# A nanobody against 5-hydroxyisourate hydrolase, edit by edit

The most distinctive residue of this site is an arginine on a strand of the target, a positive charge with two histidines for company. The target is 5-hydroxyisourate hydrolase, an enzyme of urate breakdown, and the binder is a nanobody. Structures and binding changes alike are computed here; no measurement has confirmed even the direction of a change.

Target sequence: MKKTASLLMLTTLAFAPAAFSAPAGTLSVHILDQQTGMPPSDVTVTLEKQQQDKWTPIASGKTDHDGRIKSLYPEDQDMQPGVYKVAFKTADYFHGKKLDSFFPEIPVLFTVTRTNEKLHIPLLLSQYGYSTYKGS

Starting nanobody sequence: QVQLQESGGGLVQAGGSLRLSCAASGITSSTYSMAWYRQTPGKQRERIAIIFSDGSTDYVDSVKGRFTISRDDAKNTMYLQMNSLIPEDTAVYYCNLIEIRNSDFETFWGRGTQVTVSS

The predicted pose of the binder on its target:
């Protein structure tokens, strides 16, 4: 009598989760220090979303050598409609240059009306004044 | 694309006057500002005067009453009249233009012109 051992090999197919990607560059910023005429690098910029009368942290970044953050919103997430706040941490920038800043930070509130709307926020910066507008 | 050329720098005695000019070419936007910056060795470049597209102006305190910025839009040329010069005004003077577009802004610089004020 030959005993045939049936080896049941259970192979589990692991499906790798599909890489979820949001469009890169849905929110960008650009800073110019108008006193030096040069783009400031290493300026911290934070992003928050208003949820139930509270500000929820979304992201933080630092400006590059051109004074830009090219993608402040997380690249792996959809940017949903709502009210957002970008805060430019400009006081630390001026204090590092041994200059005063009238503004502790520069908050910019804006409304997003479409999912993954491409947004750009230019900032023209001085110690005692600034200008900003909706870019593209 | 925008190019800026300064002229009018040189050596001058304290109490004297100079007029700087900056000719601009290649401007594609009707909304732009122009400014004069200066830089001394070992210091950062600093804006001393600005003239906006609406003709309004602003100055740093150290030059108020002595320096006058103006623009001639027909020639796309900016001027800096510098009166009552003092040795502390010795610097390289740079022309600057900020072109403001709906999408973003862009900055342009001249090569600079030396101003030397002897005591």
């Amino acid at each position: 009598m030959k005993k045939t051992a049936s080896l049941l090999m259970l192979t589990t197919l692991a499906f790798a989760p599909a890489a979820f990607s949001a469009p890169a560059g849905t929110l960008s910023v650009h800073i110019l220090d108008q006193q030096t005429g040069m783009p400031p690098s290493d300026v911290t910029v934070t992003l928050e979303k208003q949820q139930q009368d509270k500000w929820t942290p979304i992201a933080s970044g630092k400006t590059d050598h051109d004074g830009r953050i090219k993608s402040l919103y997380p690249e792996d997430q959809d940017m949903q409609p709502g009210v957002y706040k970008v805060a430019f941490k400009t006081a630390d920038y001026f204090h590092g240059k041994k200059l005063d800043s009238f503004f502790p930070e520069i908050p910019v509130l804006f409304t997003v009306t479409r999912t993954n709307e491409k947004l750009h926020i230019p900032l023209l910066l001085s110690q005692y004044g600034y200008s900003t507008y909706k870019g593209s | 694309q925008v190019q800026l050329q300064e002229s009018g720098g040189g050596l001058v005695q304290a109490g004297g006057s100079l007029r700087l000019s900056c000719a601009a070419s290649g401007i594609t936007s009707s909304t732009y500002s122009m400014a004069w910056y200066r830089q001394t060795p070992g210091k950062q470049r600093e804006r001393i005067a600005i003239i906006f597209s609406d003709g309004s102006t602003d100055y740093v305190d150290s030059v108020k009453g002595r320096f006058t910025i103006s623009r001639d839009d027909a020639k796309n040329t900016m001027y800096l009249q510098m009166n009552s010069l003092i040795p502390e005004d010795t610097a390289v003077y740079y022309c600057n233009l900020i072109e403001i577009r709906n999408s973003d802004f862009e900055t342009f610089w001249g090569r600079g012109t030396q101003v030397t004020v002897s005591s």

Numbering simply runs along each chain as shown, not by an antibody scheme. The arginine is R68 of the target, and its histidine neighbors are H30 and H120. In the starting model, the nanobody's D104 sits in CDR3, the longest binding loop, and meets all three: it forms a salt bridge with R68 and hydrogen bonds with both histidines. Next to it, F105 lies against a greasy patch made by the target's I31, L32, P122 and L124. Other CDR3 residues run along the target's tail, Y133 to S136. The nanobody's framework covers a target loop: Y37 and W109 rest on G37, R47 pairs with Q35 backbone to backbone, and Q44 hydrogen-bonds to K97.

Each design below adds one or two edits to the reference, the best design so far. An edit is carried forward only if its design is predicted to beat the reference.

1. The first edit is D104T, in the middle of CDR3. In the reference, D104 makes the salt bridge with R68, hydrogen-bonds to H30 and H120, and bonds through its backbone to Y133. The way I see it, D104T is a loss for binding, and a large one by prediction. The reference stays. The model finds no trustworthy placement for T104, so its new contacts can't be read. A likely reason is charge: threonine is polar but neutral, and cannot pair with R68 as aspartate does.

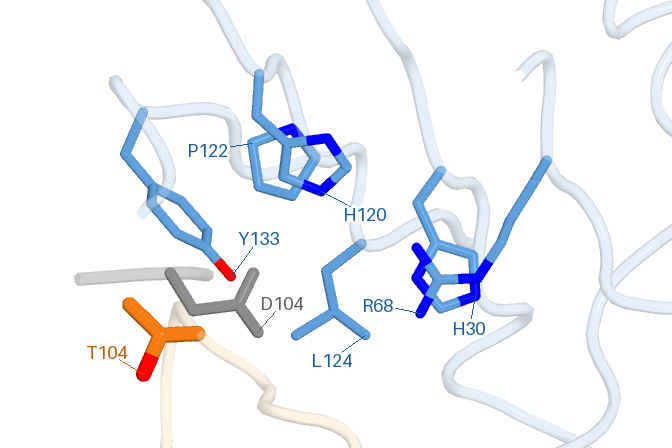
D104T beside the target's H30, R68 and H120, with the old side chain in gray, the new one in orange and the target's residues in blue. Here and below, any dashes link polar atoms that lie close in one sampled model; the description keeps to bonds found in a majority of the models.

2. Two neighbors change together: D104N and F105W. D104 holds R68 and the histidines, while F105 covers H30, I31, L32, P122 and L124. Computed D104N with F105W vs. the reference; outcome strongly negative for binding. The reference stays. Neither new residue is placed reliably. Asparagine resembles aspartate in size but lacks its charge, which may matter opposite R68, yet this pair alone cannot say which edit does the harm.

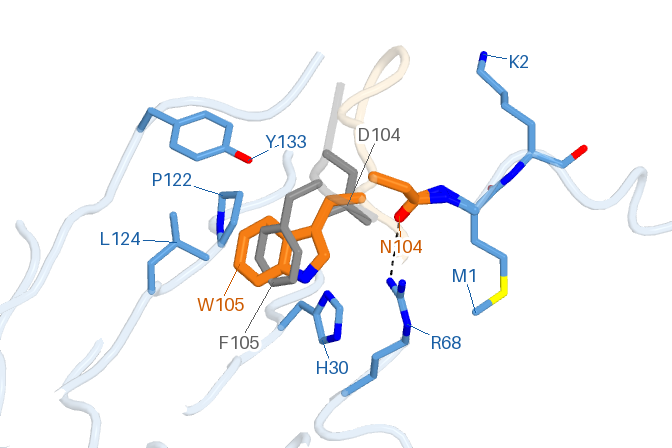
D104N and F105W near the target's H30, R68, P122 and L124.

3. The next pair is I100F and F105Y, both in CDR3. I100 leans on the target's Y133, and F105 sits on the greasy patch. Versus the reference, the I100F and F105Y variant is probably the weaker binder, by a wide predicted margin. The reference stays. The model is unsure where either new side chain goes. Tyrosine brings a hydroxyl group to a largely nonpolar surface, a possible cost, but the bulkier residue at 100 could be to blame instead.

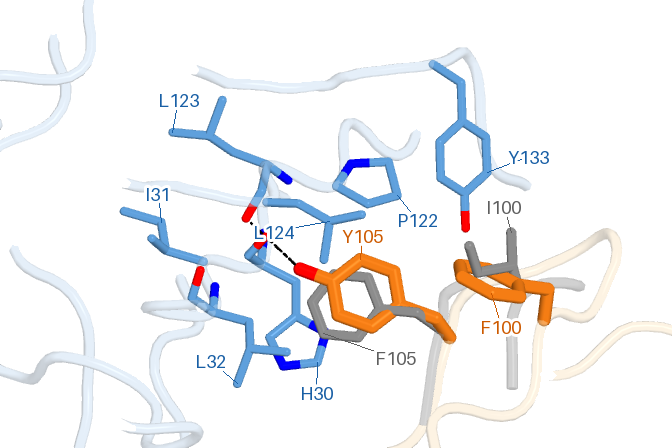
I100F and F105Y near the target's H30, L32, P122, L124 and Y133.

4. The same two positions change again, now to smaller residues: I100V and F105V. The old contacts are those just described, with Y133 for I100 and the greasy patch for F105. Taken together, these edits may well make a design that binds the target less tightly than the reference; the predicted drop is plain, though not among the largest. The reference stays. V100 still touches Y133. V105 keeps L32, P122 and L124 but loses H30 and I31, and new hydrogen bonds from Y37 and T107 to the target's loop backbone do not make up the difference. Valine's smaller size probably covers less of the patch, though the pair is not separated.

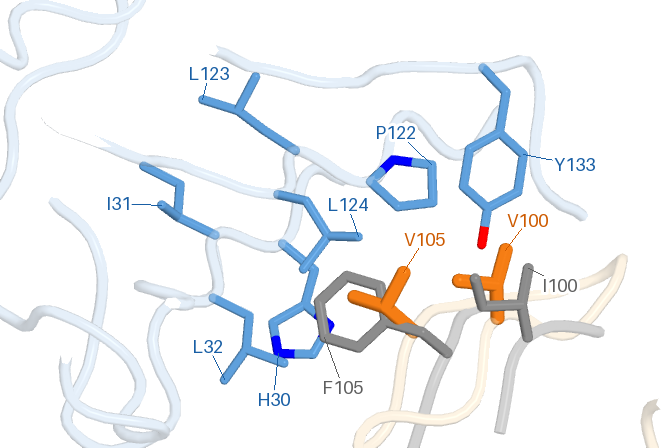
I100V and F105V near the target's H30, I31, L32, P122, L124 and Y133.

5. S103G changes a CDR3 residue at the target's tail, where S103 pairs with S136 backbone to backbone. The way I see it, S103G is a loss for binding, a plain one in the prediction. The reference stays. G103 keeps the pairing with S136, but the neighboring R101 loses its backbone hydrogen bond to Y133. Glycine has no side chain to offer the polar S136, which may be part of the cost.

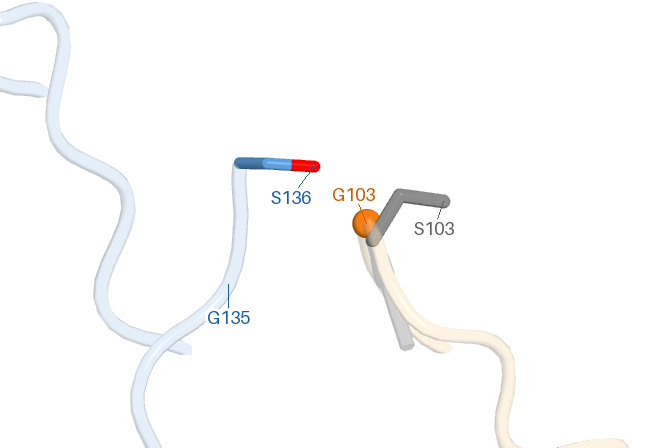
S103G beside the target's G135 and S136.

6. R101T shortens a charged CDR3 side chain. R101 touches the target only through its backbone, with a hydrogen bond to Y133. Computed R101T vs. the reference; outcome positive for binding. The edit is carried forward, so the reference now has T101. The new residue keeps the same backbone bond, and the contacts do not explain the gain. One modest inference is that the long, charged arginine side chain was doing little useful work here.

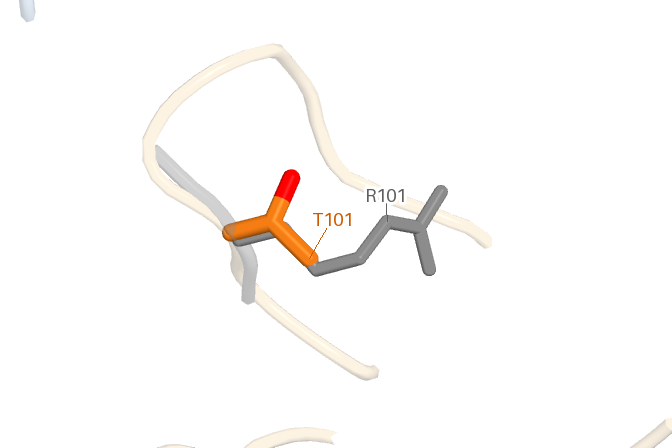
R101T in CDR3, with no target residue close enough to be drawn.

7. T107V lies near the end of CDR3, where T107 rests on the target's L32. Versus the reference, the T107V variant is probably the stronger binder, by a plain predicted margin. This edit is carried forward too, and the reference now has T101 and V107. V107 touches the same leucine. The two side chains are close in size, but valine swaps a hydroxyl for a methyl group, which likely suits a greasy neighbor better.

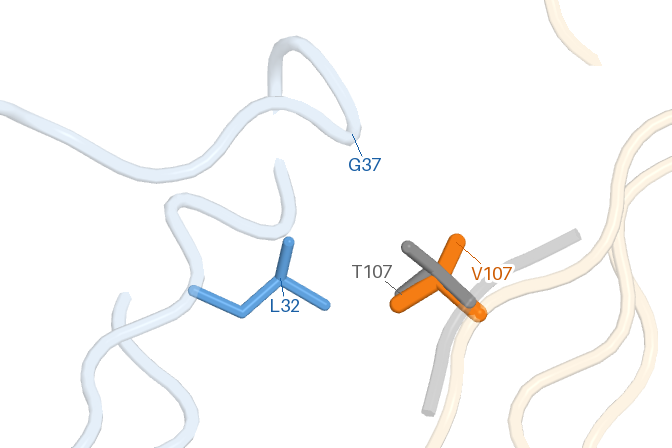
T107V beside the target's L32 and G37.

8. N102D adds a negative charge near the target's tail. N102 makes only slight contact there, along Y133 to S136. Taken alone, the N102D variant may well bind the target as tightly as the reference, since the prediction puts the two about level. The reference stays. D102 has the same faint contacts, and a residue so lightly engaged may simply have little to lose when one polar side chain replaces another.

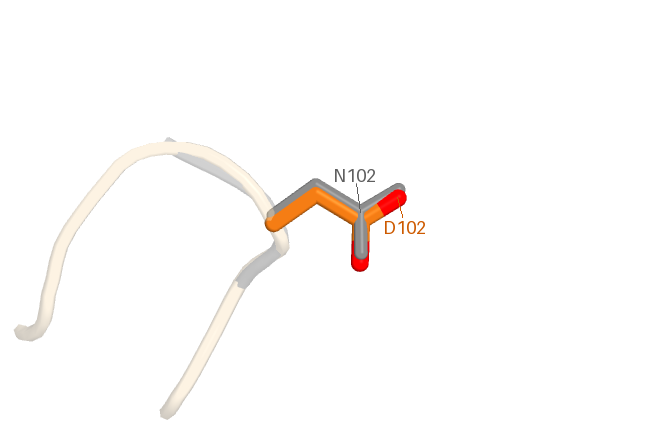
N102D at the edge of CDR3, with no target residue close enough to be drawn.

9. F105W now comes without a partner. F105 covers H30, I31, L32, P122 and L124, and its backbone bonds to Y133. The way I see it, F105W is a loss for binding, and the predicted size is large. The reference stays. On paper the contacts look richer: W105 keeps every one of F105's, its side chain adds a hydrogen bond to the backbone of H30, and I100 reaches L124. They do not explain the fall; tryptophan's extra bulk is a possible cause.

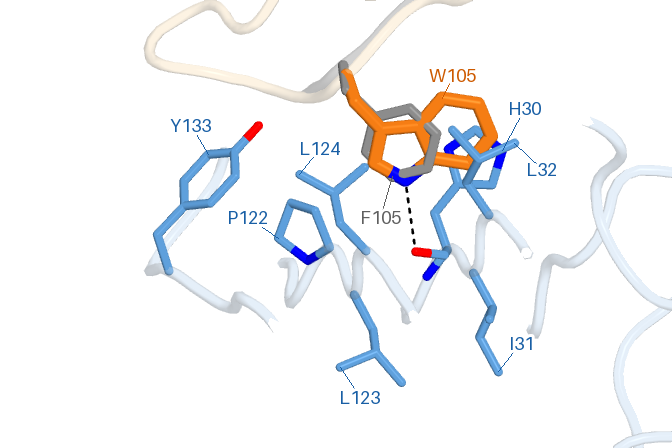
F105W against the target's H30, I31, L32, P122 and L124.

10. N102L returns to the lightly engaged position near Y133 to S136, this time with a greasy side chain. Computed N102L vs. the reference; outcome strongly negative for binding. The reference stays. The contacts are as faint as before, so they do not account for the size of the drop. Since aspartate is tolerated here, a likely factor is leucine's lack of polarity.

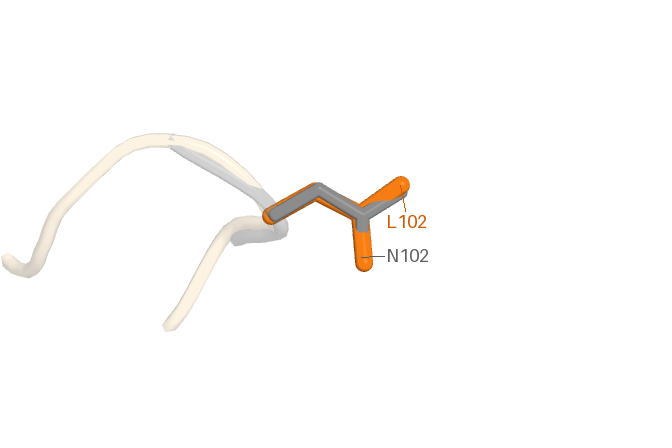
N102L in CDR3, with no target residue close enough to be drawn.

11. N102D comes back, joined by S103R. N102 has its slight contacts with the tail; S103 pairs with S136 through the backbone and, in this reference, also touches it with its side chain. Versus the reference, the N102D and S103R variant is probably an equally good binder. The reference stays. R103 keeps the backbone pairing but loses the side-chain contact. Both replacements are polar, which may be why the tail accepts them.

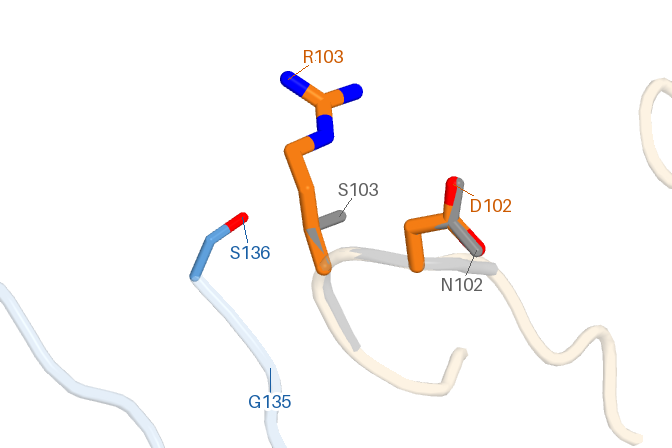
N102D and S103R near the target's G135 and S136.

12. S103L puts a greasy side chain where S103 pairs with S136 and rests against it. Taken alone, the S103L variant may well bind the target less tightly than the reference, with a plain predicted drop. The reference stays. L103 keeps the backbone pairing and loses the side-chain contact, just as R103 does, so that loss is not enough to explain the result. Leucine's nonpolar character beside a serine is the likelier problem.

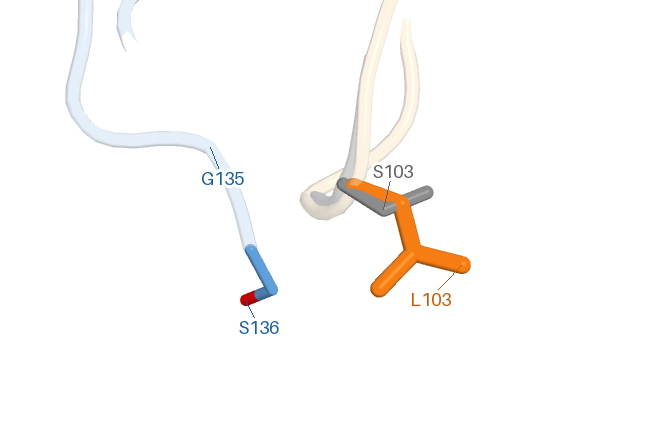
S103L beside the target's G135 and S136.

13. S103R is now tried without N102D. The starting contacts are the same: backbone pairing with S136 plus a side-chain touch. The way I see it, S103R is a non-event for binding, with the prediction about level. The reference stays. R103 again keeps only the backbone pairing. A polar, charged side chain seems acceptable at this position, though it earns nothing.

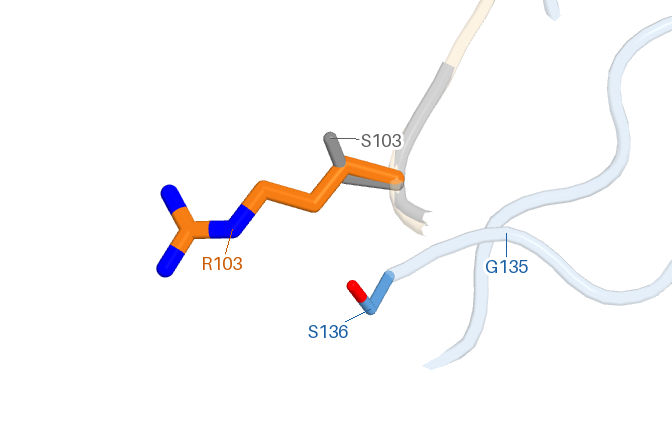
S103R beside the target's G135 and S136.

14. D104L goes back to the residue that faces R68, H30 and H120. Computed D104L vs. the reference; outcome strongly negative for binding. The reference stays. L104 has no dependable placement, so there are no new contacts to compare. Leucine is similar in size to aspartate but has neither charge nor polarity, and probably leaves R68 without its partner.

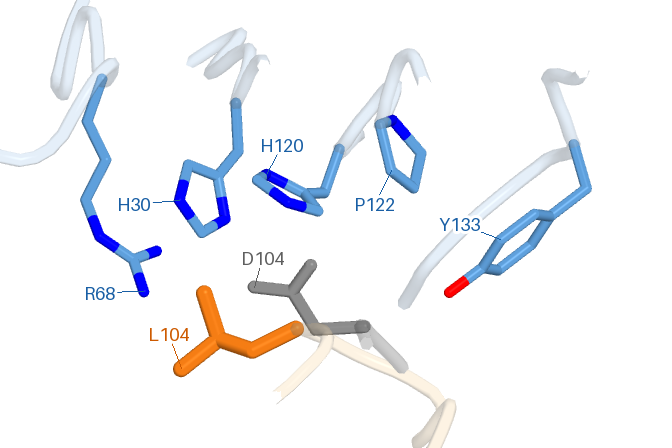
D104L near the target's H30, R68 and H120.

15. D104M tests a longer, flexible side chain in the same place, against the same salt bridge and hydrogen bonds. Versus the reference, the D104M variant is probably the weaker binder, again by a wide predicted margin. The reference stays. M104 is not placed with confidence either. Extra length does not replace the missing negative charge, which remains the simplest inference.

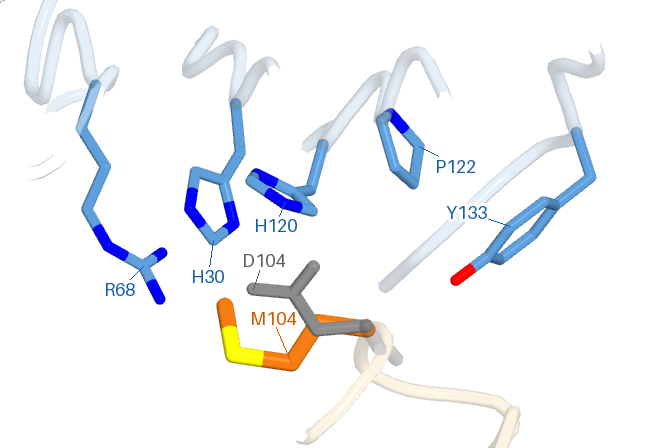
D104M near the target's H30, R68 and H120.

16. T28I, in CDR1, is paired with N102D. T28 has no lasting contact with the target, and N102 has only its slight ones. Taken together, these edits may well make a design that binds the target less tightly than the reference, by a plain predicted margin. The reference stays. I28 gains no lasting contact, and D102 sits much as N102 did. Because N102D by itself is level against this same reference, suspicion falls on T28I, but the contacts do not show why.

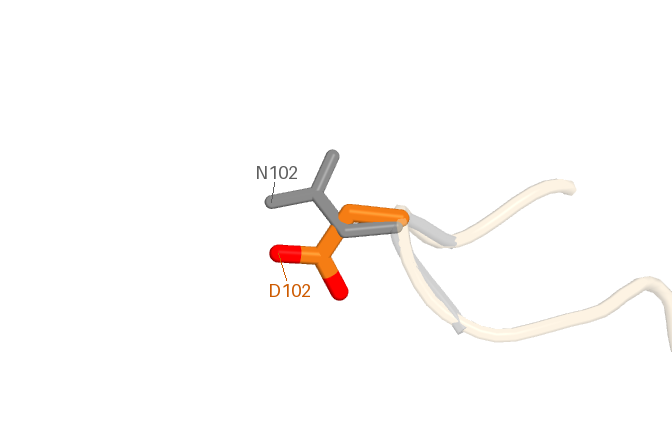
N102D, one of this design's two edits, with no target residue close enough to be drawn.

17. The last design pairs S29I in CDR1 with I98L at the start of CDR3. S29 has no lasting contact with the target, and I98 rests on L32. The way I see it, S29I with I98L is a gain for binding, a plain one by prediction. Both edits are carried forward. L98 now reaches L124 as well as L32, I100 also reaches L124, and S103 gains a hydrogen bond to S136, while F105 loses its backbone bond to Y133. The added greasy contact probably helps, but I29 still touches nothing lasting, and the pair is never split.

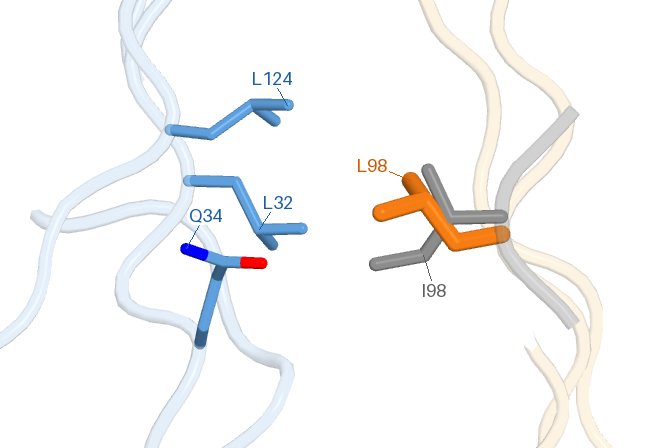
I98L beside the target's L32, Q34 and L124.

The best design overall is therefore the starting nanobody with S29I, I98L, R101T and T107V, and it is predicted to bind far better than the start.

Final nanobody sequence: QVQLQESGGGLVQAGGSLRLSCAASGITISTYSMAWYRQTPGKQRERIAIIFSDGSTDYVDSVKGRFTISRDDAKNTMYLQMNSLIPEDTAVYYCNLLEITNSDFEVFWGRGTQVTVSS

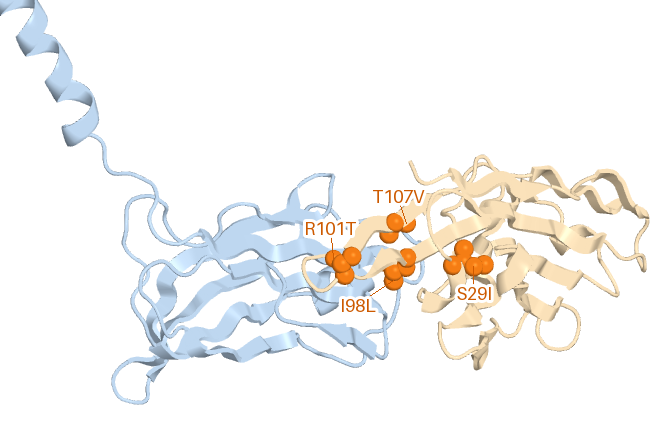
The whole final complex, with the target in pale blue, the binder in pale orange, and the side chains that differ from the start as orange spheres.

What does this target want from a binder? Above all, the predictions favor a negative charge facing R68, between H30 and H120. Aspartate at 104 fills that role, and threonine, leucine and methionine each cost a great deal; asparagine also fails, but only alongside F105W. Beside it, the patch of I31, L32, P122 and L124 favors phenylalanine at 105. Tryptophan alone is much worse, while tyrosine and valine do poorly only in pairs with changes at 100, so their share is uncertain.

Around L32 and L124, the predictions favor greasy side chains of moderate size: valine at 107, and probably leucine at 98, whose gain is shared with S29I. Near the tail, polar residues are safer. Asparagine and aspartate are equivalent at 102, as are serine and arginine at 103, whereas leucine hurts at both and glycine hurts at 103. At 101, threonine is preferred to arginine, for reasons the contacts leave open.

Two cautions remain. The framework contacts made by Y37, Q44, R47 and W109 are never edited directly, so their importance is assumed, not tested. And as F105W shows, a longer set of contacts does not guarantee better predicted binding.